Ranking nanobody variants against HPr

The target was the phosphocarrier protein HPr from Priestia.

Target sequence: MNSVEISIMNETGLHARPATQFVKISNNFQSEVSVIKGERKINGKSIMGLMSLAISKGSTIRIEAEGPDEQQVIESLVNFIEHKLED

Starting nanobody, numbered sequentially along the chain: QVQLVESGGALVQPGGSLRLSCAASGRTSDIISMRWYRQAPGKEREWVAYILFSGNITLYEDSVKGRFTISRDDARNTVYLQMNSLKPEDTAVYYCAARDVRGRESYMYWGQGTQVTVSS

The predicted pose of the binder on its target:
């Protein structure tokens, strides 16, 4: 299992289009993906789950991945958040 | 409140190697990631390498992949850039930057830069 903690700093957070993009990336990989905010843990491949976390600017989340490509999905999601996340 | 000091820049021949260091001091507990940028004369500053402290996830700009390695000394709030197979195109001032996140606020702190020159 691979786990990282990362902060969301774009103005709109992980809502709507950014959330859809996150889920699309997650679904390209075989590994299970979980997103944790506070005490809530959801399936990172579920658009409904991800939107339920209400991830806004300033939110700190944890991303966990477990599976054969767990390192690659973590790298892809970190790259998305840090370099490709749009406002 | 955060001070970054780069070191290790030098004149080196093509094909050579250098190791840059970036030491962070001050209020460093909220730093979540560090980066290397570079700026060649007459060009805009460009991203080179990135490390996220959580999980030590590293990312690289395409032109340096396989040649440059970013790493971190967890005990000393120091990151390094190991640069191998250097080319004249790598000539630039190299800057270290740290992202500090506190609540809803995010700050980027920058070092003063260190000169790397790759020339015969």
């Amino acid at each position: 299992m691979n786990s990282v903690e990362i902060s969301i700093m774009n103005e709109t957070g992980l809502h709507a289009r950014p959330a859809t993009q996150f889920v699309k990336i997650s679904n390209n990989f075989q590994s299970e993906v979980s997103v944790i905010k506070g005490e809530r843990k959801i399936n990172g491949k579920s658009i409904m789950g991800l939107m339920s976390l209400a991830i806004s600017k300033g939110s700190t989340i944890r991303i966990e991945a477990e599976g054969p490509d767990e390192q690659q999905v973590i790298e892809s999601l970190v790259n998305f958040i840090e370099h490709k996340l749009e406002d | 409140q955060v001070q970054l000091v780069e070191s290790g820049g030098a004149l080196v021949q093509p094909g050579g190697s250098l190791r840059l260091s970036c030491a962070a001091s001050g209020r460093t507990s909220d730093i979540i990631s560090m980066r290397w940028y570079r700026q060649a004369p007459g060009k805009e500053r460009e991203w080179v390498a990135y490390i996220l402290f959580s999980g030590n996830i590293t990312l690289y700009e395409d032109s340096v992949k396989g040649r440059f390695t970013i790493s971190r000394d967890d005990a000393r709030n120091t990151v390094y850039l190991q640069m191998n197979s250097l080319k004249p195109e790598d000539t630039a001032v190299y800057y270290c930057a740290a992202r500090d996140v506190r609540g809803r606020e995010s700050y980027m702190y920058w070092g003063q830069g260190t000169q790397v020159t790759v020339s015969s």

All structures and binding changes here were computed from modelled interfaces, not measured.

Round 1 changed the binder's isoleucine 32 to threonine, phenylalanine 53 to isoleucine and glycine 55 to glutamine. Ile32 had grazed target Ser7, Gly55 had grazed Ser3 and Val4, and Phe53 had no lasting contact. Predicted affinity stayed about level, so the start remained the current lead. Gln55 met target Val4 and hydrogen-bonded to the Ser3 and Glu5 backbone, but binder Ser54 lost Glu5 and Leu52 lost Val78, perhaps cancelling the benefit.

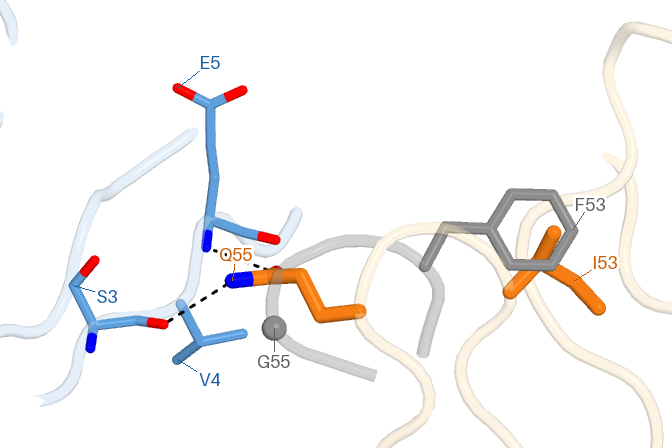
Glycine 55 to glutamine and phenylalanine 53 to isoleucine, with old side chains gray, new ones orange, and target Ser3, Val4 and Glu5 blue. Throughout, dashed lines are the polar contacts of just the one model drawn; some don't hold up in repeat predictions, and the text doesn't count them.

Round 2 changed serine 54 to arginine and leucine 59 to valine, both in CDR2. Ser54 had hydrogen-bonded to the backbone of target Glu5, while Leu59 lay against Val78 and Asn79. The predicted binding call was a large loss. No reliable pose emerged; arginine may have crowded the target strand, or valine fallen short of the helix.

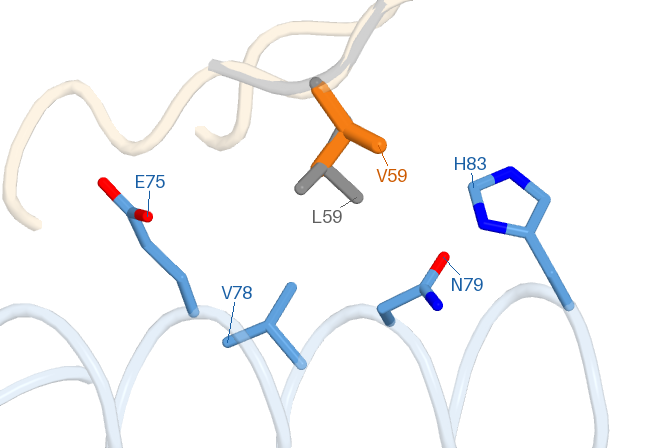
Leucine 59 to valine, overlaid on the lead's pose beside target Glu75, Val78 and Asn79.

Round 3 changed arginine 35 to histidine and arginine 104 to tryptophan. Arg35 had formed a salt bridge with target Glu82, and Arg104 a hydrogen bond to the Lys57 backbone. In the prediction, this mutant looked like a big step backward. Its placement was uncertain, but histidine, shorter and mostly neutral, would probably forfeit the salt bridge.

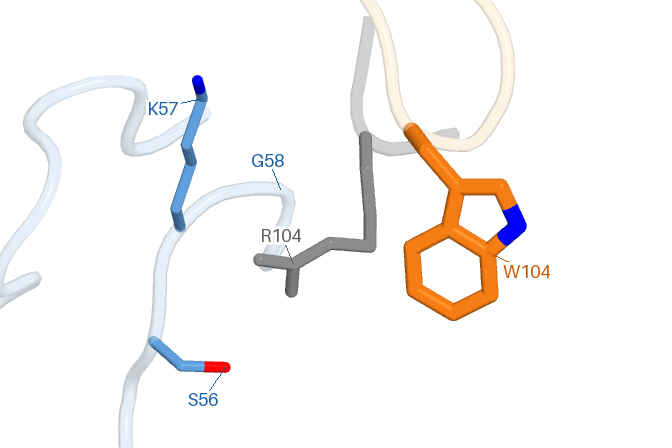
Arginine 104 to tryptophan, overlaid on the lead's pose beside target Ser56, Lys57 and Gly58.

Round 4 changed glycine 55 to leucine and serine 106 to asparagine. Gly55 had brushed target Ser3 and Val4, and Ser106, in CDR3, had rested on Met9. With these edits, the binder was predicted to bind far less tightly. No dependable contacts were available, though either site may have lacked room for a larger residue.

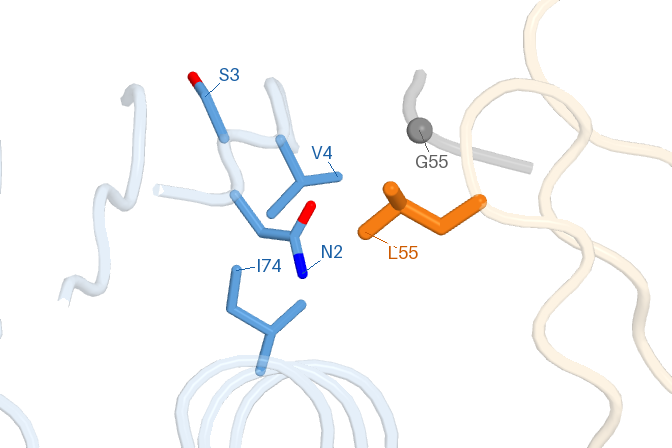
Glycine 55 to leucine, near target Ser3, Val4 and Ile74.

Round 5 changed isoleucine 32 to threonine and glycine 55 to glutamine, revisiting the light contacts with target Ser7, Ser3 and Val4. Computed affinity fell sharply, leaving no trustworthy pose. This variant differed from round 1 only in retaining binder Phe53, and the contacts did not explain the gap.

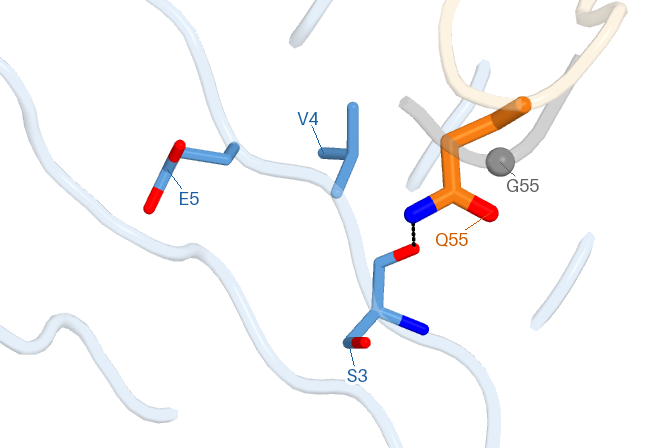
Glycine 55 to glutamine, near target Ser3, Val4 and Glu5.

Round 6 changed isoleucine 32 to asparagine, serine 54 to valine and serine 106 to tryptophan. The old residues had touched target Ser7, Glu5 and Met9, respectively. The modelled call was a heavy loss. The pose was unresolved, but valine lacks serine's hydrogen-bonding hydroxyl, and tryptophan may have been too bulky.

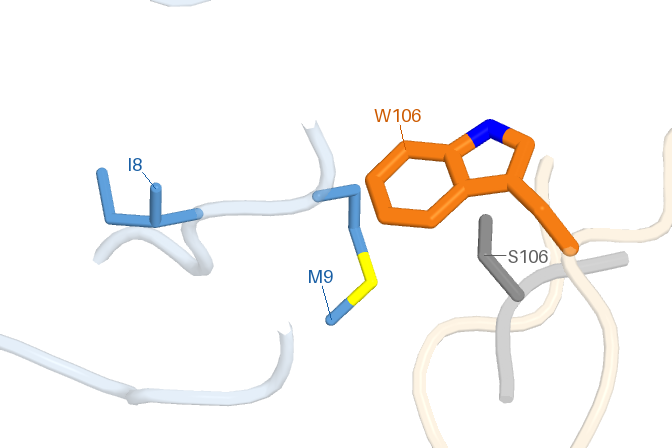
Serine 106 to tryptophan, overlaid on the lead's pose beside target Ile8 and Met9.

Round 7 changed isoleucine 32 to aspartate, glycine 55 to serine and isoleucine 57 to phenylalanine. The first two had only skimmed the target, whereas Ile57 sat against target Val4, Ile74, Glu75 and Val78. The mutant looked like an improvement in predicted binding and became the current lead.

Phe57 covered the same largely hydrophobic patch, while Asp32 and Ser55 stayed peripheral. Binder Arg99 gained contact with target Met9, although Leu52 lost its packing against Val78 and Ser54 its packing against Glu5. This round alone could not assign credit among the edits.

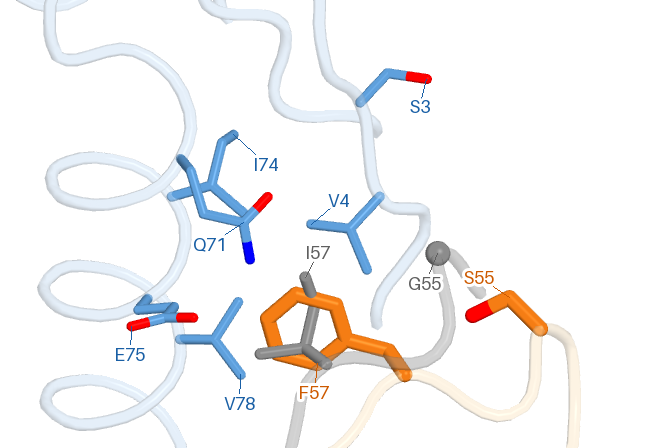
Isoleucine 57 to phenylalanine and glycine 55 to serine, near target Val4, Ile74, Glu75 and Val78.

Round 8 changed serine 55 to tryptophan, leucine 59 to tyrosine and arginine 104 to aspartate. Ser55 had grazed target Val4, Leu59 had covered Glu75, Val78 and Asn79, and Arg104 had hydrogen-bonded with Lys57. The binder was expected to hold the target much less tightly. It could not be placed reliably; two large rings may have crowded CDR2, or aspartate failed to replace arginine as a hydrogen-bond donor.

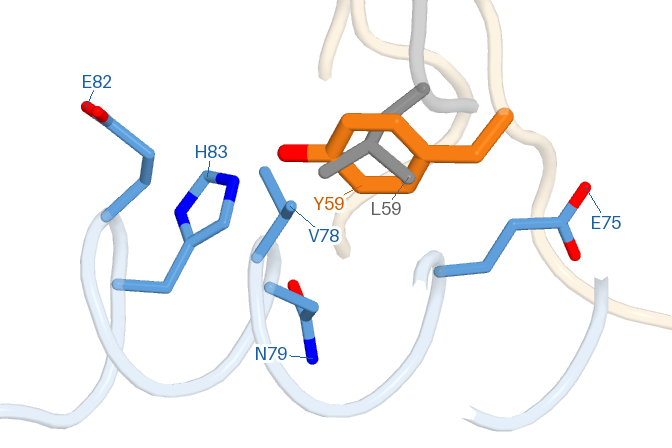
Leucine 59 to tyrosine, near target Glu75, Val78 and Asn79.

Round 9 changed phenylalanine 57 to leucine, glycine 103 to asparagine and serine 106 to aspartate. Phe57 had occupied the patch around target Ile74, Gly103 had skimmed Met9 and Gly58, and Ser106 had leaned on Met9. Predicted affinity dropped steeply. The new contacts were uncertain, but a charge beside hydrophobic Met9 was one plausible cost.

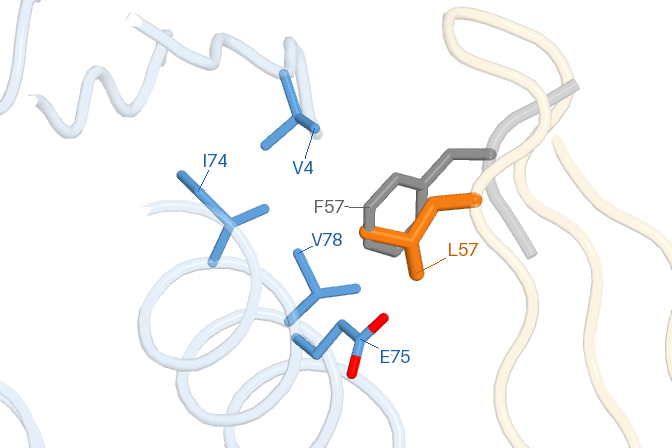
Phenylalanine 57 to leucine, near target Val4, Ile74, Glu75 and Val78.

Round 10 changed aspartate 32 to threonine, arginine 99 to tyrosine and valine 101 to serine. Asp32 had brushed target Ser7, Arg99 and Val101 had both contacted Met9, and Arg99 had also paired with Glu82. The computed call was a large loss. No convincing pose remained, possibly because a salt bridge and some nonpolar cover for Met9 were removed together, though losing Asp32 could also have mattered.

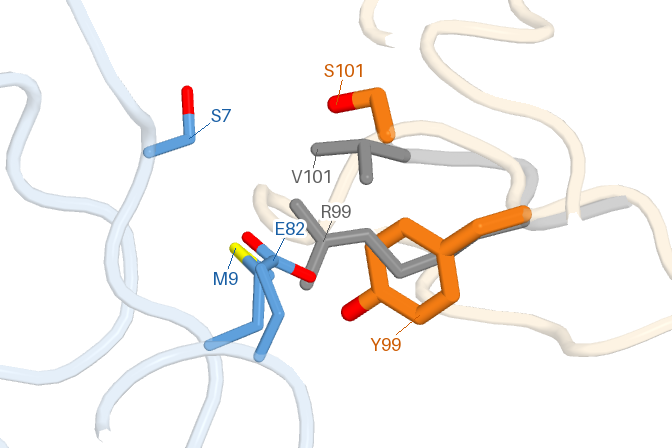
Arginine 99 to tyrosine and valine 101 to serine, overlaid on the lead's pose beside target Ser7, Met9 and Glu82.

Round 11 changed tyrosine 50 to asparagine and arginine 104 to isoleucine. Tyr50 had lain across target Val78, Glu82 and His83, while Arg104 bonded to Lys57. As modelled, the mutant looked like a major setback. Its pose was doubtful, but asparagine would probably cover less helix than the ring, and isoleucine's side chain cannot donate hydrogen bonds.

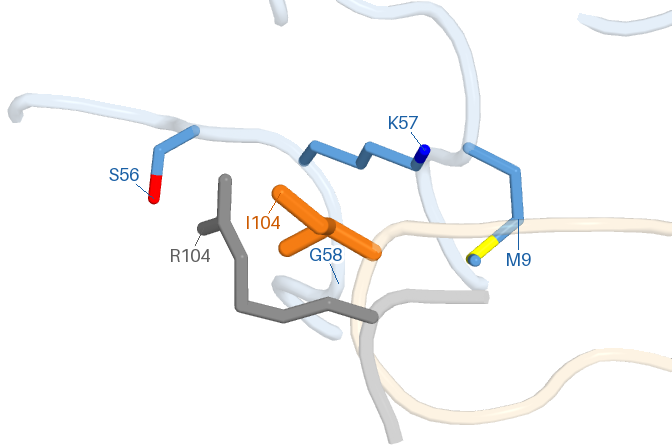
Arginine 104 to isoleucine, overlaid on the lead's pose beside target Met9, Lys57 and Gly58.

Round 12 changed glycine 103 to histidine and serine 106 to isoleucine. Both old residues had bordered target Met9, the glycine only lightly. The binder was predicted to bind far more weakly. No clear arrangement emerged; this stretch of CDR3 may need small residues to fit against the target loop.

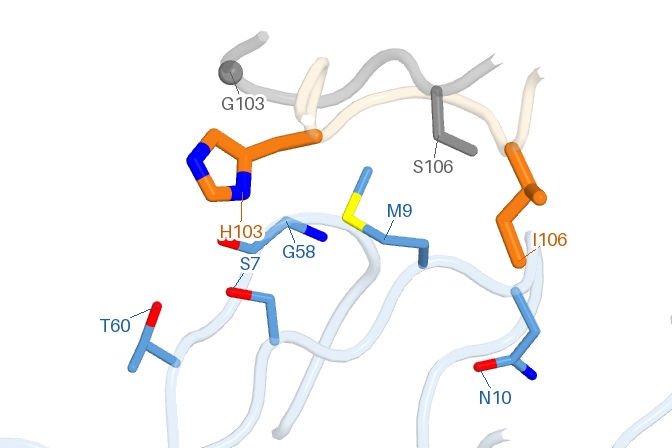
Serine 106 to isoleucine and glycine 103 to histidine, overlaid on the lead's pose beside target Met9, Asn10 and Gly58.

Round 13 changed tyrosine 50 to asparagine, leucine 59 to histidine and serine 106 to threonine. Tyr50 and Leu59 had shared the helix around target Val78, and Ser106 had touched Met9. Modelled affinity fell far below the current lead's. The docking was unreliable, perhaps because polar side chains made poor partners for Val78.

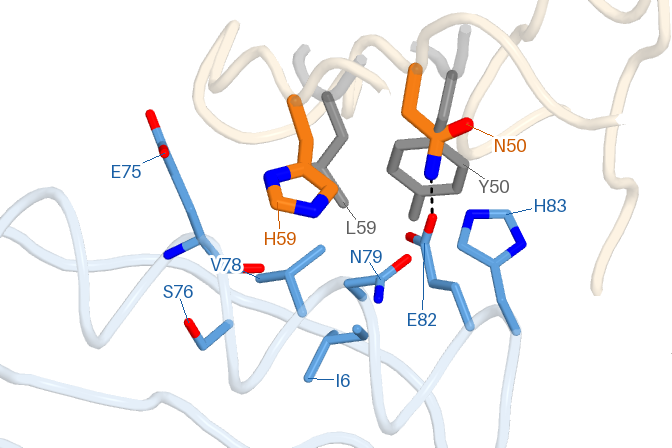
Leucine 59 to histidine and tyrosine 50 to asparagine, near target Val78, Asn79, Glu82 and His83.

Round 14 changed serine 55 to glycine and phenylalanine 57 to isoleucine. Ser55 had grazed target Val4, and Phe57 had covered Val4, Ile74, Glu75 and Val78. The predicted binding call was a large gain, and this variant, still carrying Asp32, became the current lead.

Both positions kept their partners. Binder Leu52 now pressed against target Ile6 and Val78, and Ser54 against Glu5, while Tyr50 lost His83 and Arg99 lost Met9 and Glu82. The smaller pair may have let CDR2 settle more snugly between strand and helix, though neither edit was tested alone.

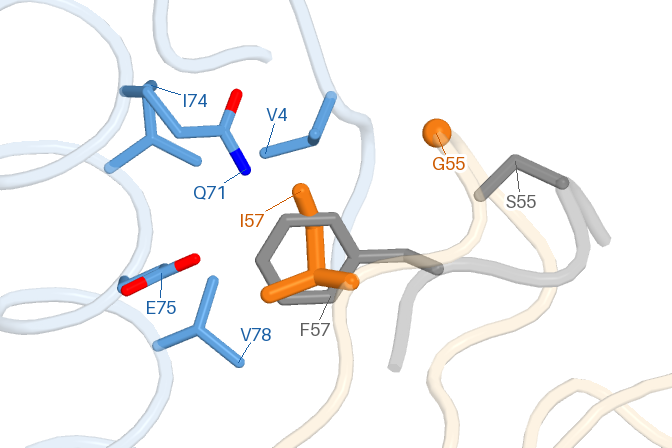
Phenylalanine 57 to isoleucine and serine 55 to glycine, near target Val4, Ile74, Glu75 and Val78.

Round 15 changed aspartate 32 to tyrosine, arginine 35 to asparagine and serine 106 to leucine. Asp32 had skimmed target Ser7, Arg35 had paired with Glu82, and Ser106 had contacted Met9. The mutant looked much worse in the prediction. It had no credible pose, and losing the charge opposite Glu82 was a likely contributor.

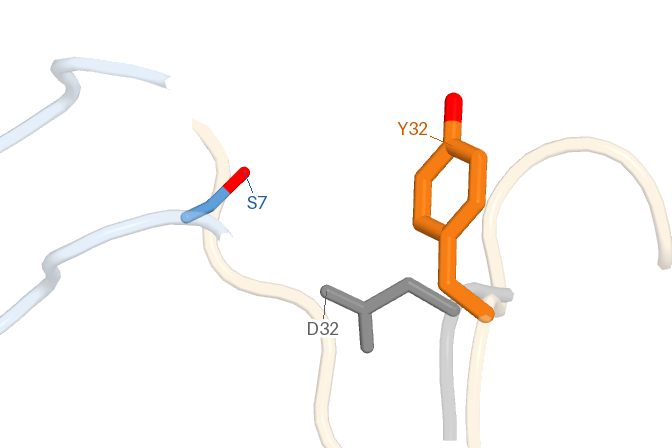
Aspartate 32 to tyrosine, overlaid on the lead's pose beside target Ser7.

Round 16 changed arginine 35 to histidine, tyrosine 50 to lysine and serine 54 to phenylalanine. Arg35 had bridged to target Glu82, Tyr50 had covered Val78 and Glu82, and Ser54 had touched Val4 and bonded to the Glu5 backbone. The binder was computed to bind far less tightly. Its placement was unclear, plausibly because a salt bridge, ring packing and a hydrogen bond were all disturbed.

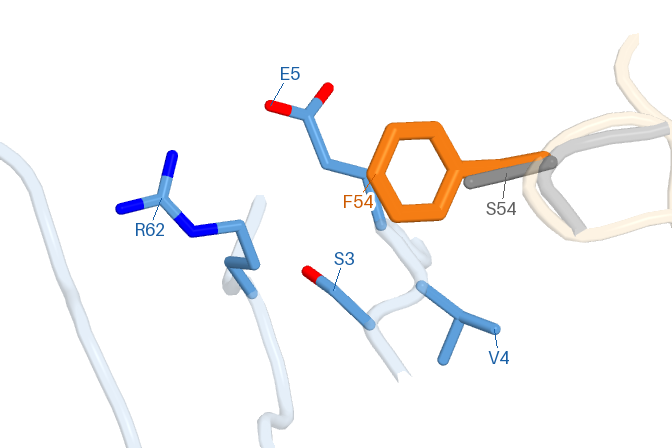
Serine 54 to phenylalanine, overlaid on the lead's pose beside target Val4, Glu5 and Arg62.

The best design overall came from round 14: QVQLVESGGALVQPGGSLRLSCAASGRTSDIDSMRWYRQAPGKEREWVAYILFSGNITLYEDSVKGRFTISRDDARNTVYLQMNSLKPEDTAVYYCAARDVRGRESYMYWGQGTQVTVSS

Its predicted binding was far better than the start's, yet the only net edit was isoleucine 32 to aspartate. That comparison isolated the edit, but the contacts did not explain its benefit, since Asp32 had no firm target partner.

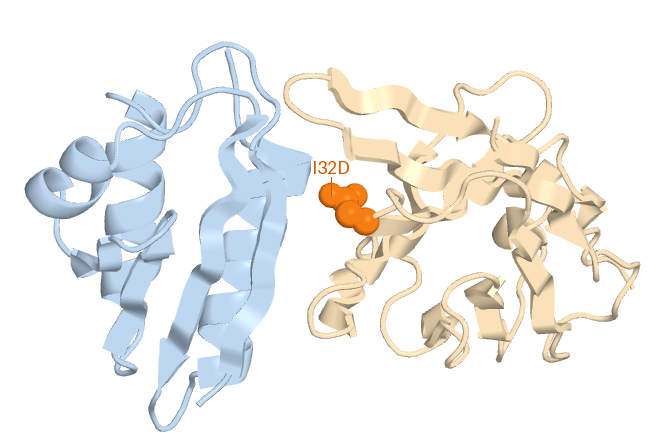
The final complex, with the target pale blue, the binder pale orange and the side chain from isoleucine 32 to aspartate as orange spheres.

The predictions favored a binder that covered the target's Val4, Ile6, Ile74 and Val78 with aliphatic Leu52, Ile57 and Leu59 and aromatic Tyr50, with framework Trp47 against target His83. Around this core, they favored positive Arg35 opposite target Glu82, and hydrogen-bond donors at Ser54, Arg99 and Arg104 for the target backbone at Glu5, Ser7 and Lys57. Compact Val101 and Ser106 suited target Met9, and the preferred binder combined aspartate at 32 with glycine at 55 and isoleucine at 57.

They disfavored variants that removed Arg35 or Arg104, put polar residues in place of Tyr50 or Leu59, or enlarged Ser54, Gly103 or Ser106. Those edits always came with others, so each warning remains an inference about its position.